The target is an RNA-binding S4 domain-containing protein from Alphaproteobacteria. The site is a mostly helical surface with a nonpolar patch and several arginines, and the binder is an antibody Fv. No experiments lie behind what follows: the structures and the binding effects are all computational predictions.

Target sequence: MRRPEESPPERLRIDVWLWRARVARTRALAVGLVQSGHVRVNGQRVRAPGHGLKRGDVLTIALSAAVRVLRVAEFGERRGPAAEAQALFEELGDGDGRLA

Starting design: VH: EVQLVQSGAEVKKPGASVKVSCKASGYTFTDNAMHWVRQAPGQGLEWIGYIIILFDPQTYARKFQGRVTMTADTSTSTVYMELSSLRSEDTAVYYCARNSEDENSLFEYWGQGTLVTVSS VL: DVQVTQSPSSLSASVGDRVTITCRSSQSLINYNGKNALSWYLHKPGKAPQLLIYEASTRESGVPDRFSGSGSGTDFTLTISSLQPEDFATYYCQQYLFYILTFGQGTKVEIK

Predicted structure:
Amino acid sequence: MRRPEESPPERLRIDVWLWRARVARTRALAVGLVQSGHVRVNGQRVRAPGHGLKRGDVLTIALSAAVRVLRVAEFGERRGPAAEAQALFEELGDGDGRLA
Amino acid sequence: EVQLVQSGAEVKKPGASVKVSCKASGYTFTDNAMHWVRQAPGQGLEWIGYIIILFDPQTYARKFQGRVTMTADTSTSTVYMELSSLRSEDTAVYYCARNSEDENSLFEYWGQGTLVTVSS
Amino acid sequence: DVQVTQSPSSLSASVGDRVTITCRSSQSLINYNGKNALSWYLHKPGKAPQLLIYEASTRESGVPDRFSGSGSGTDFTLTISSLQPEDFATYYCQQYLFYILTFGQGTKVEIK
Repeated sequence: MRRPEESPPERLRIDVWLWRARVARTRALAVGLVQSGHVRVNGQRVRAPGHGLKRGDVLTIALSAAVRVLRVAEFGERRGPAAEAQALFEELGDGDGRLA
Repeated sequence: EVQLVQSGAEVKKPGASVKVSCKASGYTFTDNAMHWVRQAPGQGLEWIGYIIILFDPQTYARKFQGRVTMTADTSTSTVYMELSSLRSEDTAVYYCARNSEDENSLFEYWGQGTLVTVSS
Repeated sequence: DVQVTQSPSSLSASVGDRVTITCRSSQSLINYNGKNALSWYLHKPGKAPQLLIYEASTRESGVPDRFSGSGSGTDFTLTISSLQPEDFATYYCQQYLFYILTFGQGTKVEIK
């Protein structure tokens, strides 16, 4: 039936990760961000919201006011408070447009 | 207090189009998707697709590609589903459904349904 | 596309009976976070569908304890432990592993 302690997953859906990392307020917005072509993974545009991220992947995320560049550090297990979300990534560039 | 209120029943001839509306209230309209699901007489539920309101991307089931268009009007908090080239097998009750906040594909809230009848 | 198939297509039962409905998927529904992307809905004529169970076994808020979901991977079960008069309806499983969704064909639960 249910197994005891399982190993952490090697991959996580990009839409779930964006939501847990608080890049998007809702799962629907995370899906929309990806499907509309606003996200690159390791330089490649990704439009599939089920794309499997790996730790170390570098995301470039074009938001309405900013571009963020994030390295995936961890997946987490839930959408937690902001401090927990910040532990899921390393910010490689800030949102003031230096990376556009 | 989430409510989804759909437009009234429609009778259409084969080859025509129908546009069903779904007016949303009780939540932040642009934070969510809207899905459409139908049920033909004697048949099960059939998922049609969704629109992500803020970004306006749509994803449709393969069966409906090329015949369905979903749009949103944020000023009236209303989603529209338009189905073209209607056939008798498109006779069904059409529902709009809103996703949960935690999962885009779980339908916590549903409209009351709109009967579309396609007959000559 | 991922297919889901329900069994039986219909059944007759009496109030108080234990009812079991199965759902089989053409591929595993375990997503990357280890959760099963499988939900159960109840649908009565003239009413909108109602979400009962998600993640295979998690009961939606407000859904009575008599409804339970189980299974993992490709094989799933909805159980109604003691059927009530309001439970006569058609039940659907739905997979949501990817961004294309599919419903099972439905199981009609009728009064004997």

Numbering runs sequentially along each chain. Binder residues are marked heavy or light, and unmarked residues belong to the target. At the start, heavy CDR-H2 lies along the helix from A28 to Q35, CDR-H3 reaches W19, R27, A28 and V31, and CDR-H1 meets R25 and T26. The light chain covers the loops around R13 and P49. Each round edits the baseline, meaning the best design so far.

## Round 1: heavy 57

If the binder carried heavy P57V, would its predicted binding get stronger? No, it would weaken greatly. Heavy P57 in CDR-H2 rests against Q35. The valine variant cannot be placed reliably on the target, so there are no new contacts to explain the loss. The starting design remains the baseline.

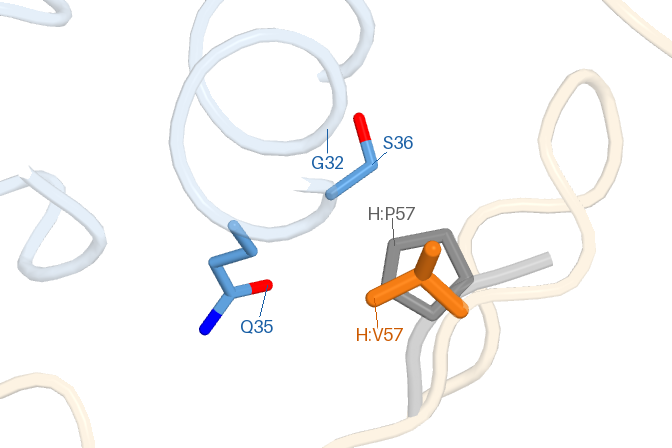
Heavy P57V is laid onto the earlier pose near G32, Q35 and S36, with the old side chain gray, the new one orange and target residues blue. Here and below, any dashes link polar atoms that lie close in one sampled model; the text counts only contacts that most of the models share.

## Round 2: heavy 99 and 102

How would you characterise the effect of heavy N99M with heavy D102A? Very unfavourable: predicted binding suffers badly. In CDR-H3, heavy N99 only grazes A28, while heavy D102 lies against W19 and has a backbone hydrogen bond to R27. The variant has no dependable bound structure, and neither edit can be blamed alone. Both are dropped.

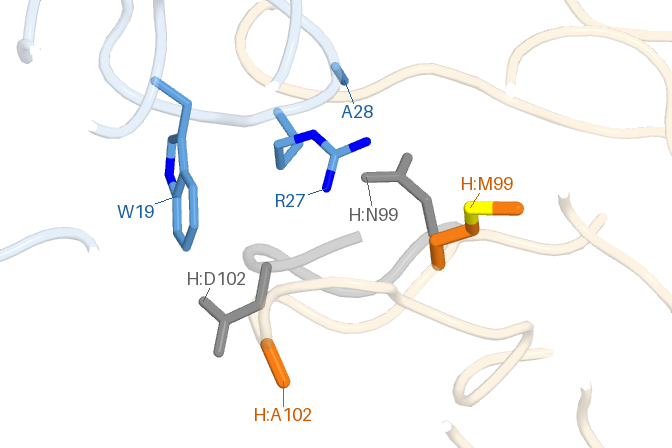
Heavy N99M and heavy D102A are laid onto the earlier pose beside W19, R27 and A28.

## Round 3: heavy 104

What is the expected affinity change for heavy N104L? A large increase. This CDR-H3 position touches A28 and V31 both before and after. Leucine probably suits these nonpolar neighbours because it covers them without burying a polar amide.

Elsewhere, heavy E101 gains contact with T26, and light Y32 shifts from R11, L12 and G52 toward V16 and a hydrogen bond with R27. Heavy N104L joins the baseline.

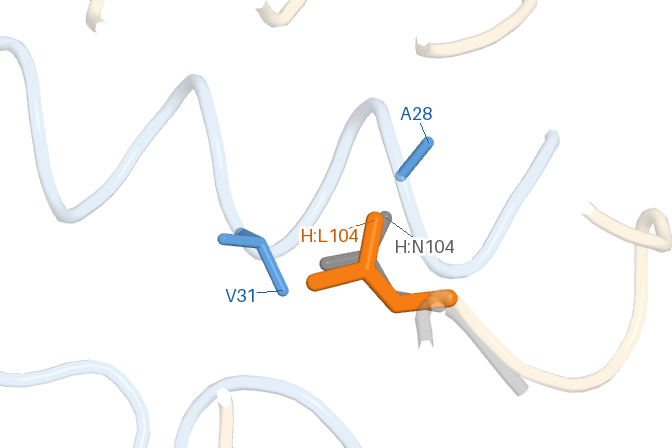
Heavy N104L is shown with A28 and V31.

## Round 4: heavy 57, light 98

Is the variant with heavy P57V and light F98D a poorer binder than the baseline? No, it is predicted to be a better one. Heavy V57 keeps the contact with Q35 and adds S36. In CDR-L3, light F98 hardly reaches R13, whereas the negatively charged aspartate forms a salt bridge with it. Light N33 also gains a hydrogen bond to R20.

Both edits are carried forward, though this round cannot divide the credit. Heavy P57V fares badly in round 1, so its effect appears to depend on the surrounding sequence.

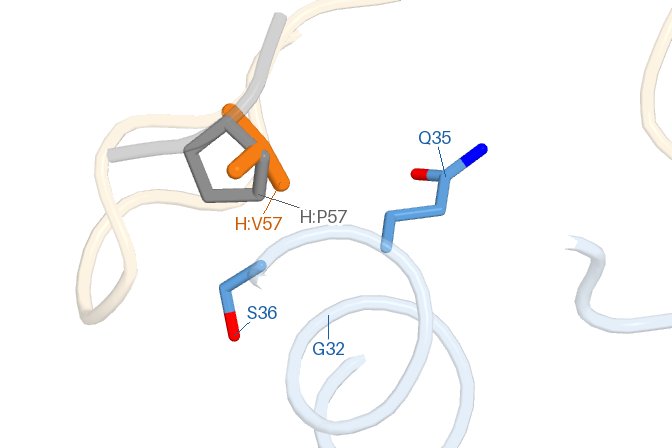
Heavy P57V appears beside G32, Q35 and S36.

## Round 5: heavy 50, light 99

If the binder carried heavy Y50W and light Y99L, would binding get stronger? No, it is predicted to weaken sharply. Heavy Y50 in CDR-H2 hydrogen bonds to Q35; tryptophan lacks the hydroxyl and touches V31 instead. In CDR-L3, light L99 keeps the tyrosine's contact with P49 and also reaches V31.

Among other shifts, heavy E101 loses its backbone hydrogen bond with R27. The added nonpolar contact may not repay the lost hydrogen bonds. Neither edit is kept.

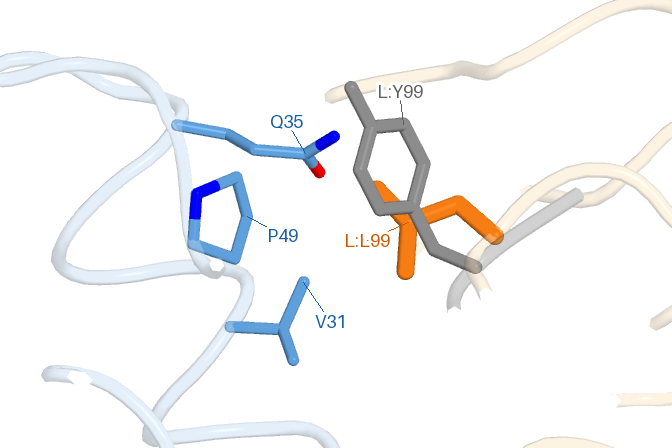
Light Y99L is shown with V31, Q35 and P49.

## Round 6: heavy 55, light 99

What is the effect of heavy F55W with light Y99N? Unfavourable: modelled binding suffers. Heavy F55 in CDR-H2 covers L29, G32, L33, S36 and H38. Tryptophan retains most of this, but trades packing against L29 for a hydrogen bond to its backbone. Light N99 only brushes Q35 and P49, where tyrosine sits against P49. Poorer packing at either position could be responsible, and the baseline stands.

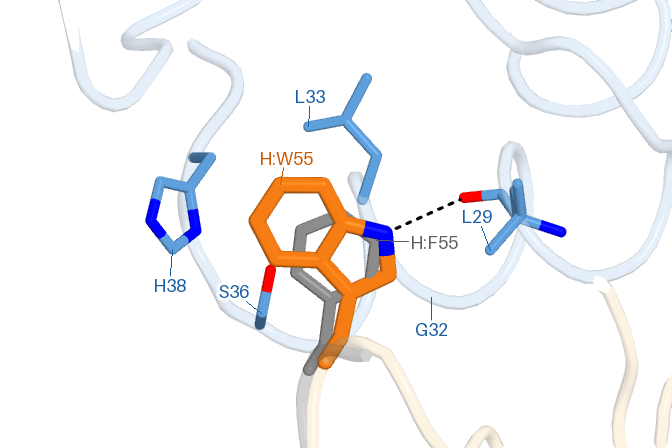
Heavy F55W is shown among L29, G32, L33, S36 and H38.

## Round 7: heavy 52 and 101

What affinity change is expected for heavy I52Y with heavy E101D? A large decrease. Heavy I52 in CDR-H2 fits against A28, V31 and G32. Heavy E101 in CDR-H3 touches T26 and pairs backbone to backbone with R27. The variant yields no trustworthy pose, so crowding by the bulkier tyrosine is only a guess, and the shorter acid may also matter. Both edits are set aside.

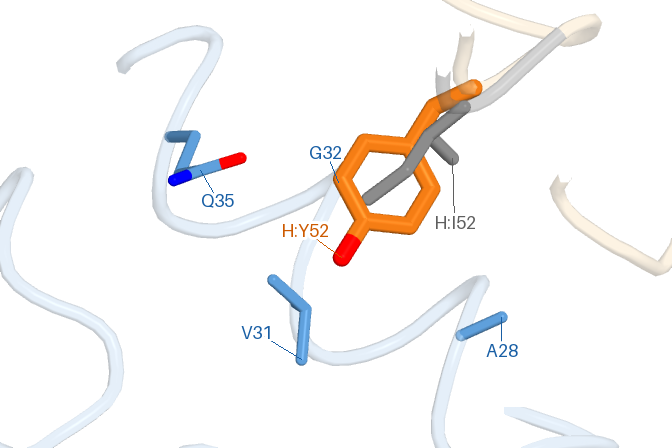
Heavy I52Y is drawn with A28, V31, G32 and Q35.

## Round 8: heavy 55

Is the heavy F55V variant a poorer binder than the baseline? Yes, it is predicted to be far poorer. Valine still touches G32 and S36 but loses the phenylalanine's contacts with L29, L33 and H38. Since this edit comes alone, it suggests that the ring's reach across the helix matters, and that being nonpolar is not enough. Heavy F55 stays.

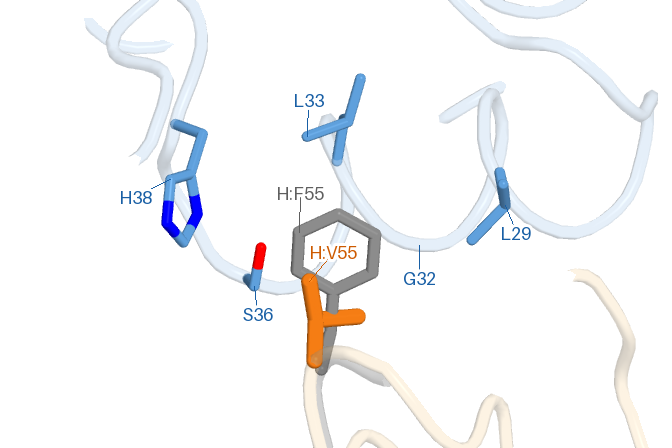
Heavy F55V appears with L29, G32, L33, S36 and H38.

## Round 9: heavy 103, light 33

Would binding get stronger with heavy E103I and light N33W? No, computed binding would weaken greatly. Heavy E103 in CDR-H3 forms a salt bridge with R27, while isoleucine finds no lasting contact. In CDR-L1, light W33 lies against V16 and R20 in place of the asparagine's hydrogen bond to R20. Leaving arginines with fewer polar partners is a plausible cost, though each edit's share is unknown. The baseline is unchanged.

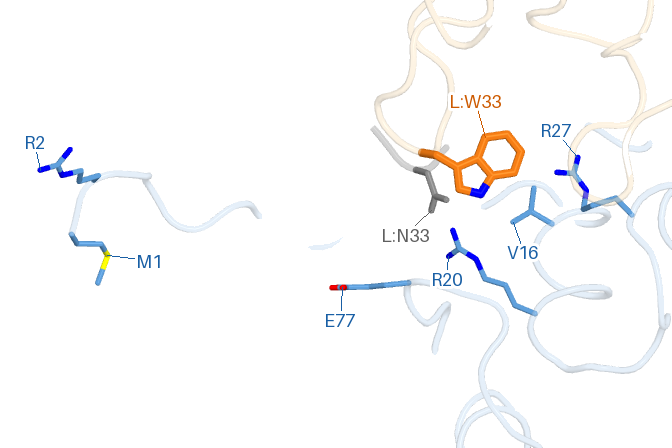
Light N33W is shown with target residues including V16, R20 and R27.

## Round 10: heavy 57, light 33

How would you characterise heavy V57P with light N33E? Unfavourable: predicted binding declines. Restoring proline keeps the contact with Q35 but gives up S36, while light E33 turns a hydrogen bond to R20 into a salt bridge. Heavy I52 also loses V31, and heavy E101 loses T26. The new charge pair apparently does not offset the looser heavy-chain packing, and neither edit is kept.

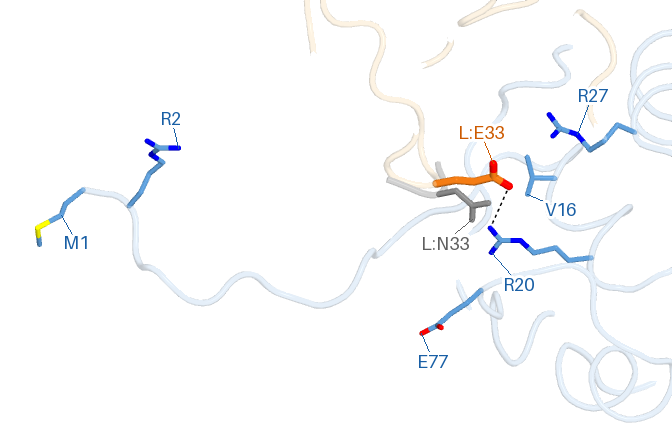
Light N33E is drawn with target residues including V16, R20 and R27.

## Round 11: light 33 and 99

What is the expected affinity change for light N33L with light Y99R? A steep decrease. Leucine cannot make the asparagine's hydrogen bond and scarcely meets R20. Light R99 keeps contact with P49 and adds Q35, but brings positive charge to an arginine-rich site. Either change could hurt, and both are dropped. Light Y99 has now been replaced in several losing variants, always alongside another edit.

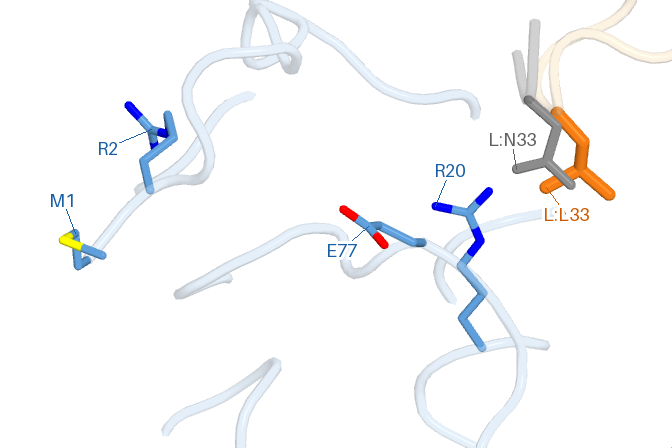
Light N33L appears with M1, R2, R20 and E77.

## Round 12: heavy 52

Is the heavy I52V variant a poorer binder than the baseline? No, it is predicted to be about equivalent. Valine, one carbon smaller, keeps contact with G32 and lets go of A28 and V31. Those contacts seem dispensable here, perhaps because valine preserves isoleucine's compact shape, branched next to the backbone. With no clear gain, heavy I52 stays.

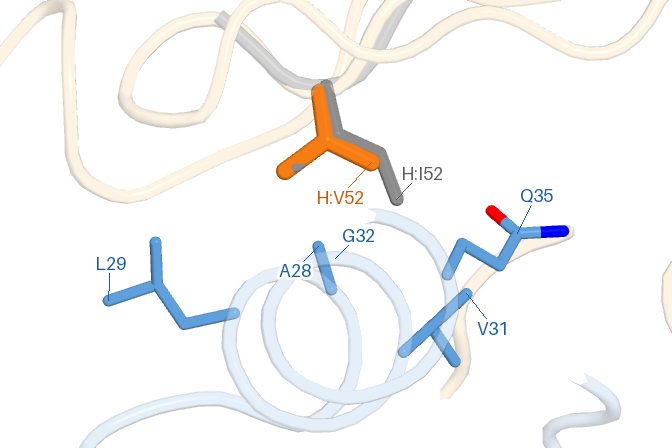
Heavy I52V is shown with A28, L29, V31, G32 and Q35.

## Round 13: heavy 99, light 32

If the binder carried heavy N99D and light Y32F, would binding get stronger? No, predicted binding would stay about the same. Heavy 99 only skims A28 with either side chain. Light Y32 in CDR-L1 touches L12, V16 and R20 and hydrogen bonds to R27; without the hydroxyl, the ring settles against R11, L12 and R13.

Light D98 also loses its salt bridge with R13. The contacts do not make clear why these polar losses cost so little. The baseline stands.

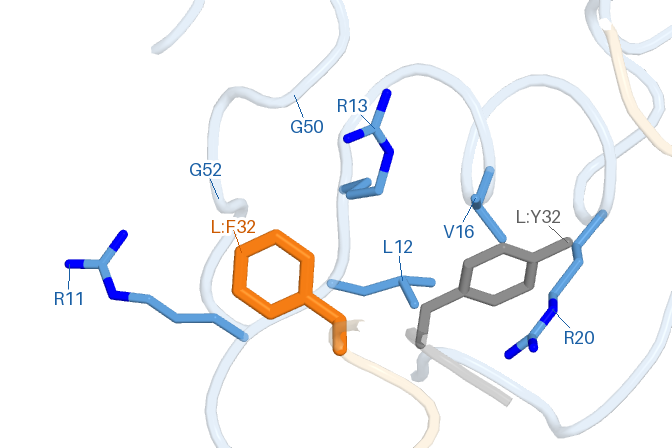
Light Y32F is drawn with target residues including R11, L12, R13, V16 and R20.

## Round 14: light 33

What is the effect of light N33E alone? Neutral: modelled binding is essentially unaltered. Glutamate replaces the hydrogen bond to R20 with a salt bridge and touches V16. The cost of stripping water from the charges may cancel their attraction, and the edit is not kept.

This also points to heavy V57P as the likely cause of the loss in round 10, favouring valine in the present baseline.

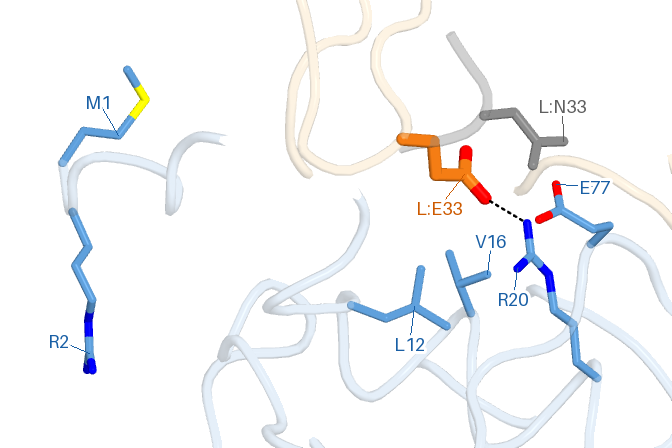
Light N33E appears with target residues including L12, V16 and R20.

## Round 15: heavy 31, light 33

What affinity change is expected for heavy D31F with light N33F? A decrease. In CDR-H1, heavy F31 keeps the backbone hydrogen bond to T26 and contact with L29, but merely leans on R25 where aspartate forms a salt bridge. Light F33 swaps the hydrogen bond to R20 for packing against V16 and R20.

Heavy E101 also loses its hold on T26 and R27. Together, the rings seem a poor exchange for the polar contacts, and both are dropped.

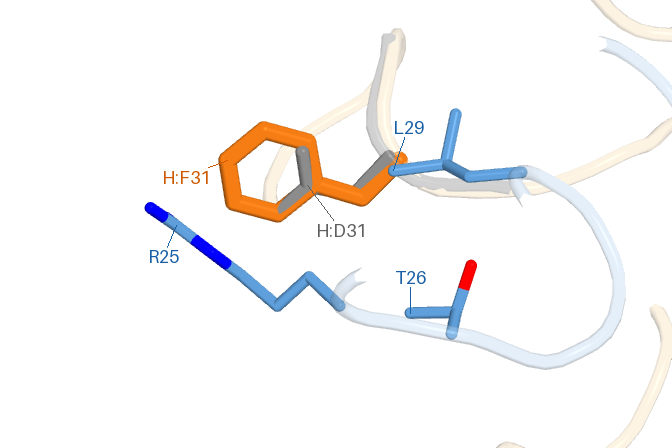
Heavy D31F is shown beside R25, T26 and L29.

## Round 16: heavy 52

Is the heavy I52M variant a poorer binder than the baseline? Yes, it is computed to be much poorer. Methionine touches A28, V31 and G32 just as isoleucine does, so the contacts do not explain the result. With valine tolerated and tyrosine part of a losing pair, a reasonable inference is that this position prefers a short, branched side chain. Heavy I52 stays.

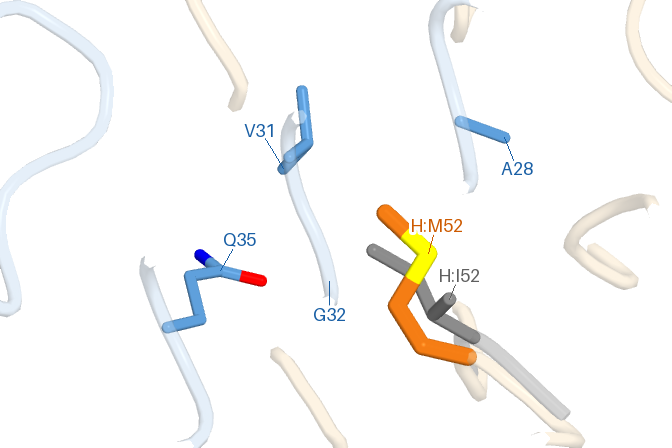
Heavy I52M is drawn with A28, V31, G32 and Q35.

## Round 17: light 97 and 101

If the binder carried light L97Y and light L101T, would binding get stronger? Yes, it is predicted to strengthen. Neither CDR-L3 leucine has a persistent target contact in the baseline. Light Y97 makes a backbone hydrogen bond to R13, as light L97 does in the starting design, while light T101 still has no stable contact.

Light Y32 gains packing against R27, and light N33 loses its hydrogen bond to R20. The benefit may come indirectly through loop shape, and neither edit can be credited alone. Both are carried forward.

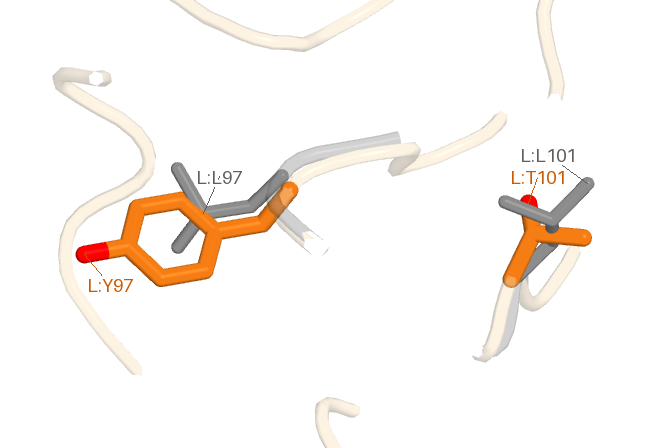
Light L97Y and light L101T are shown, with no target residue near enough to draw.

## What the predictions favour

The best design overall carries heavy P57V, heavy N104L, light L97Y, light F98D and light L101T. Its interface is modelled with confidence, and it is predicted to bind far better than the start.

Final design: VH: EVQLVQSGAEVKKPGASVKVSCKASGYTFTDNAMHWVRQAPGQGLEWIGYIIILFDVQTYARKFQGRVTMTADTSTSTVYMELSSLRSEDTAVYYCARNSEDELSLFEYWGQGTLVTVSS VL: DVQVTQSPSSLSASVGDRVTITCRSSQSLINYNGKNALSWYLHKPGKAPQLLIYEASTRESGVPDRFSGSGSGTDFTLTISSLQPEDFATYYCQQYYDYITTFGQGTKVEIK

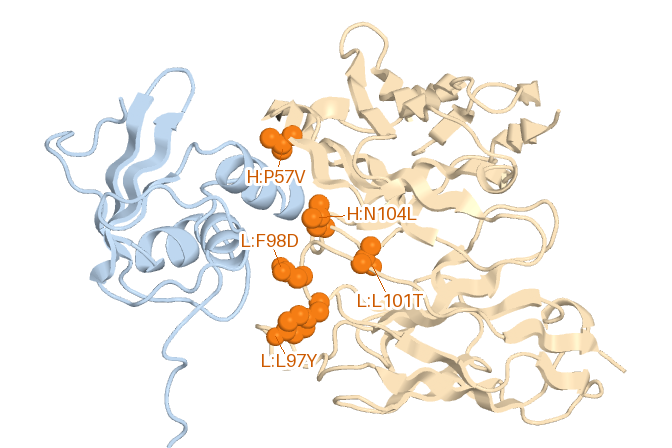
The final complex shows the target in pale blue and the binder in pale orange, with side chains that differ from the start as orange spheres.

The predictions favour closely fitted nonpolar side chains along the helix from A28 to S36: leucine at heavy 104, phenylalanine at heavy 55, and isoleucine or valine at heavy 52. Valine at heavy 57 is favoured only in the later sequence context.

Around that patch, they favour acids facing arginines, with heavy D31 at R25, heavy E103 at R27 and light D98 at R13. They also favour keeping heavy Y50 at Q35, heavy D102 at W19 and light Y99 at P49, and combining light Y97 with light T101. These preferences are less certain because they come from paired edits, and an extra salt bridge at R20 brings no predicted gain.

The changes to avoid are shrinking heavy 55, lengthening heavy 52, returning a polar amide to heavy 104, and trading the surrounding polar contacts for nonpolar bulk.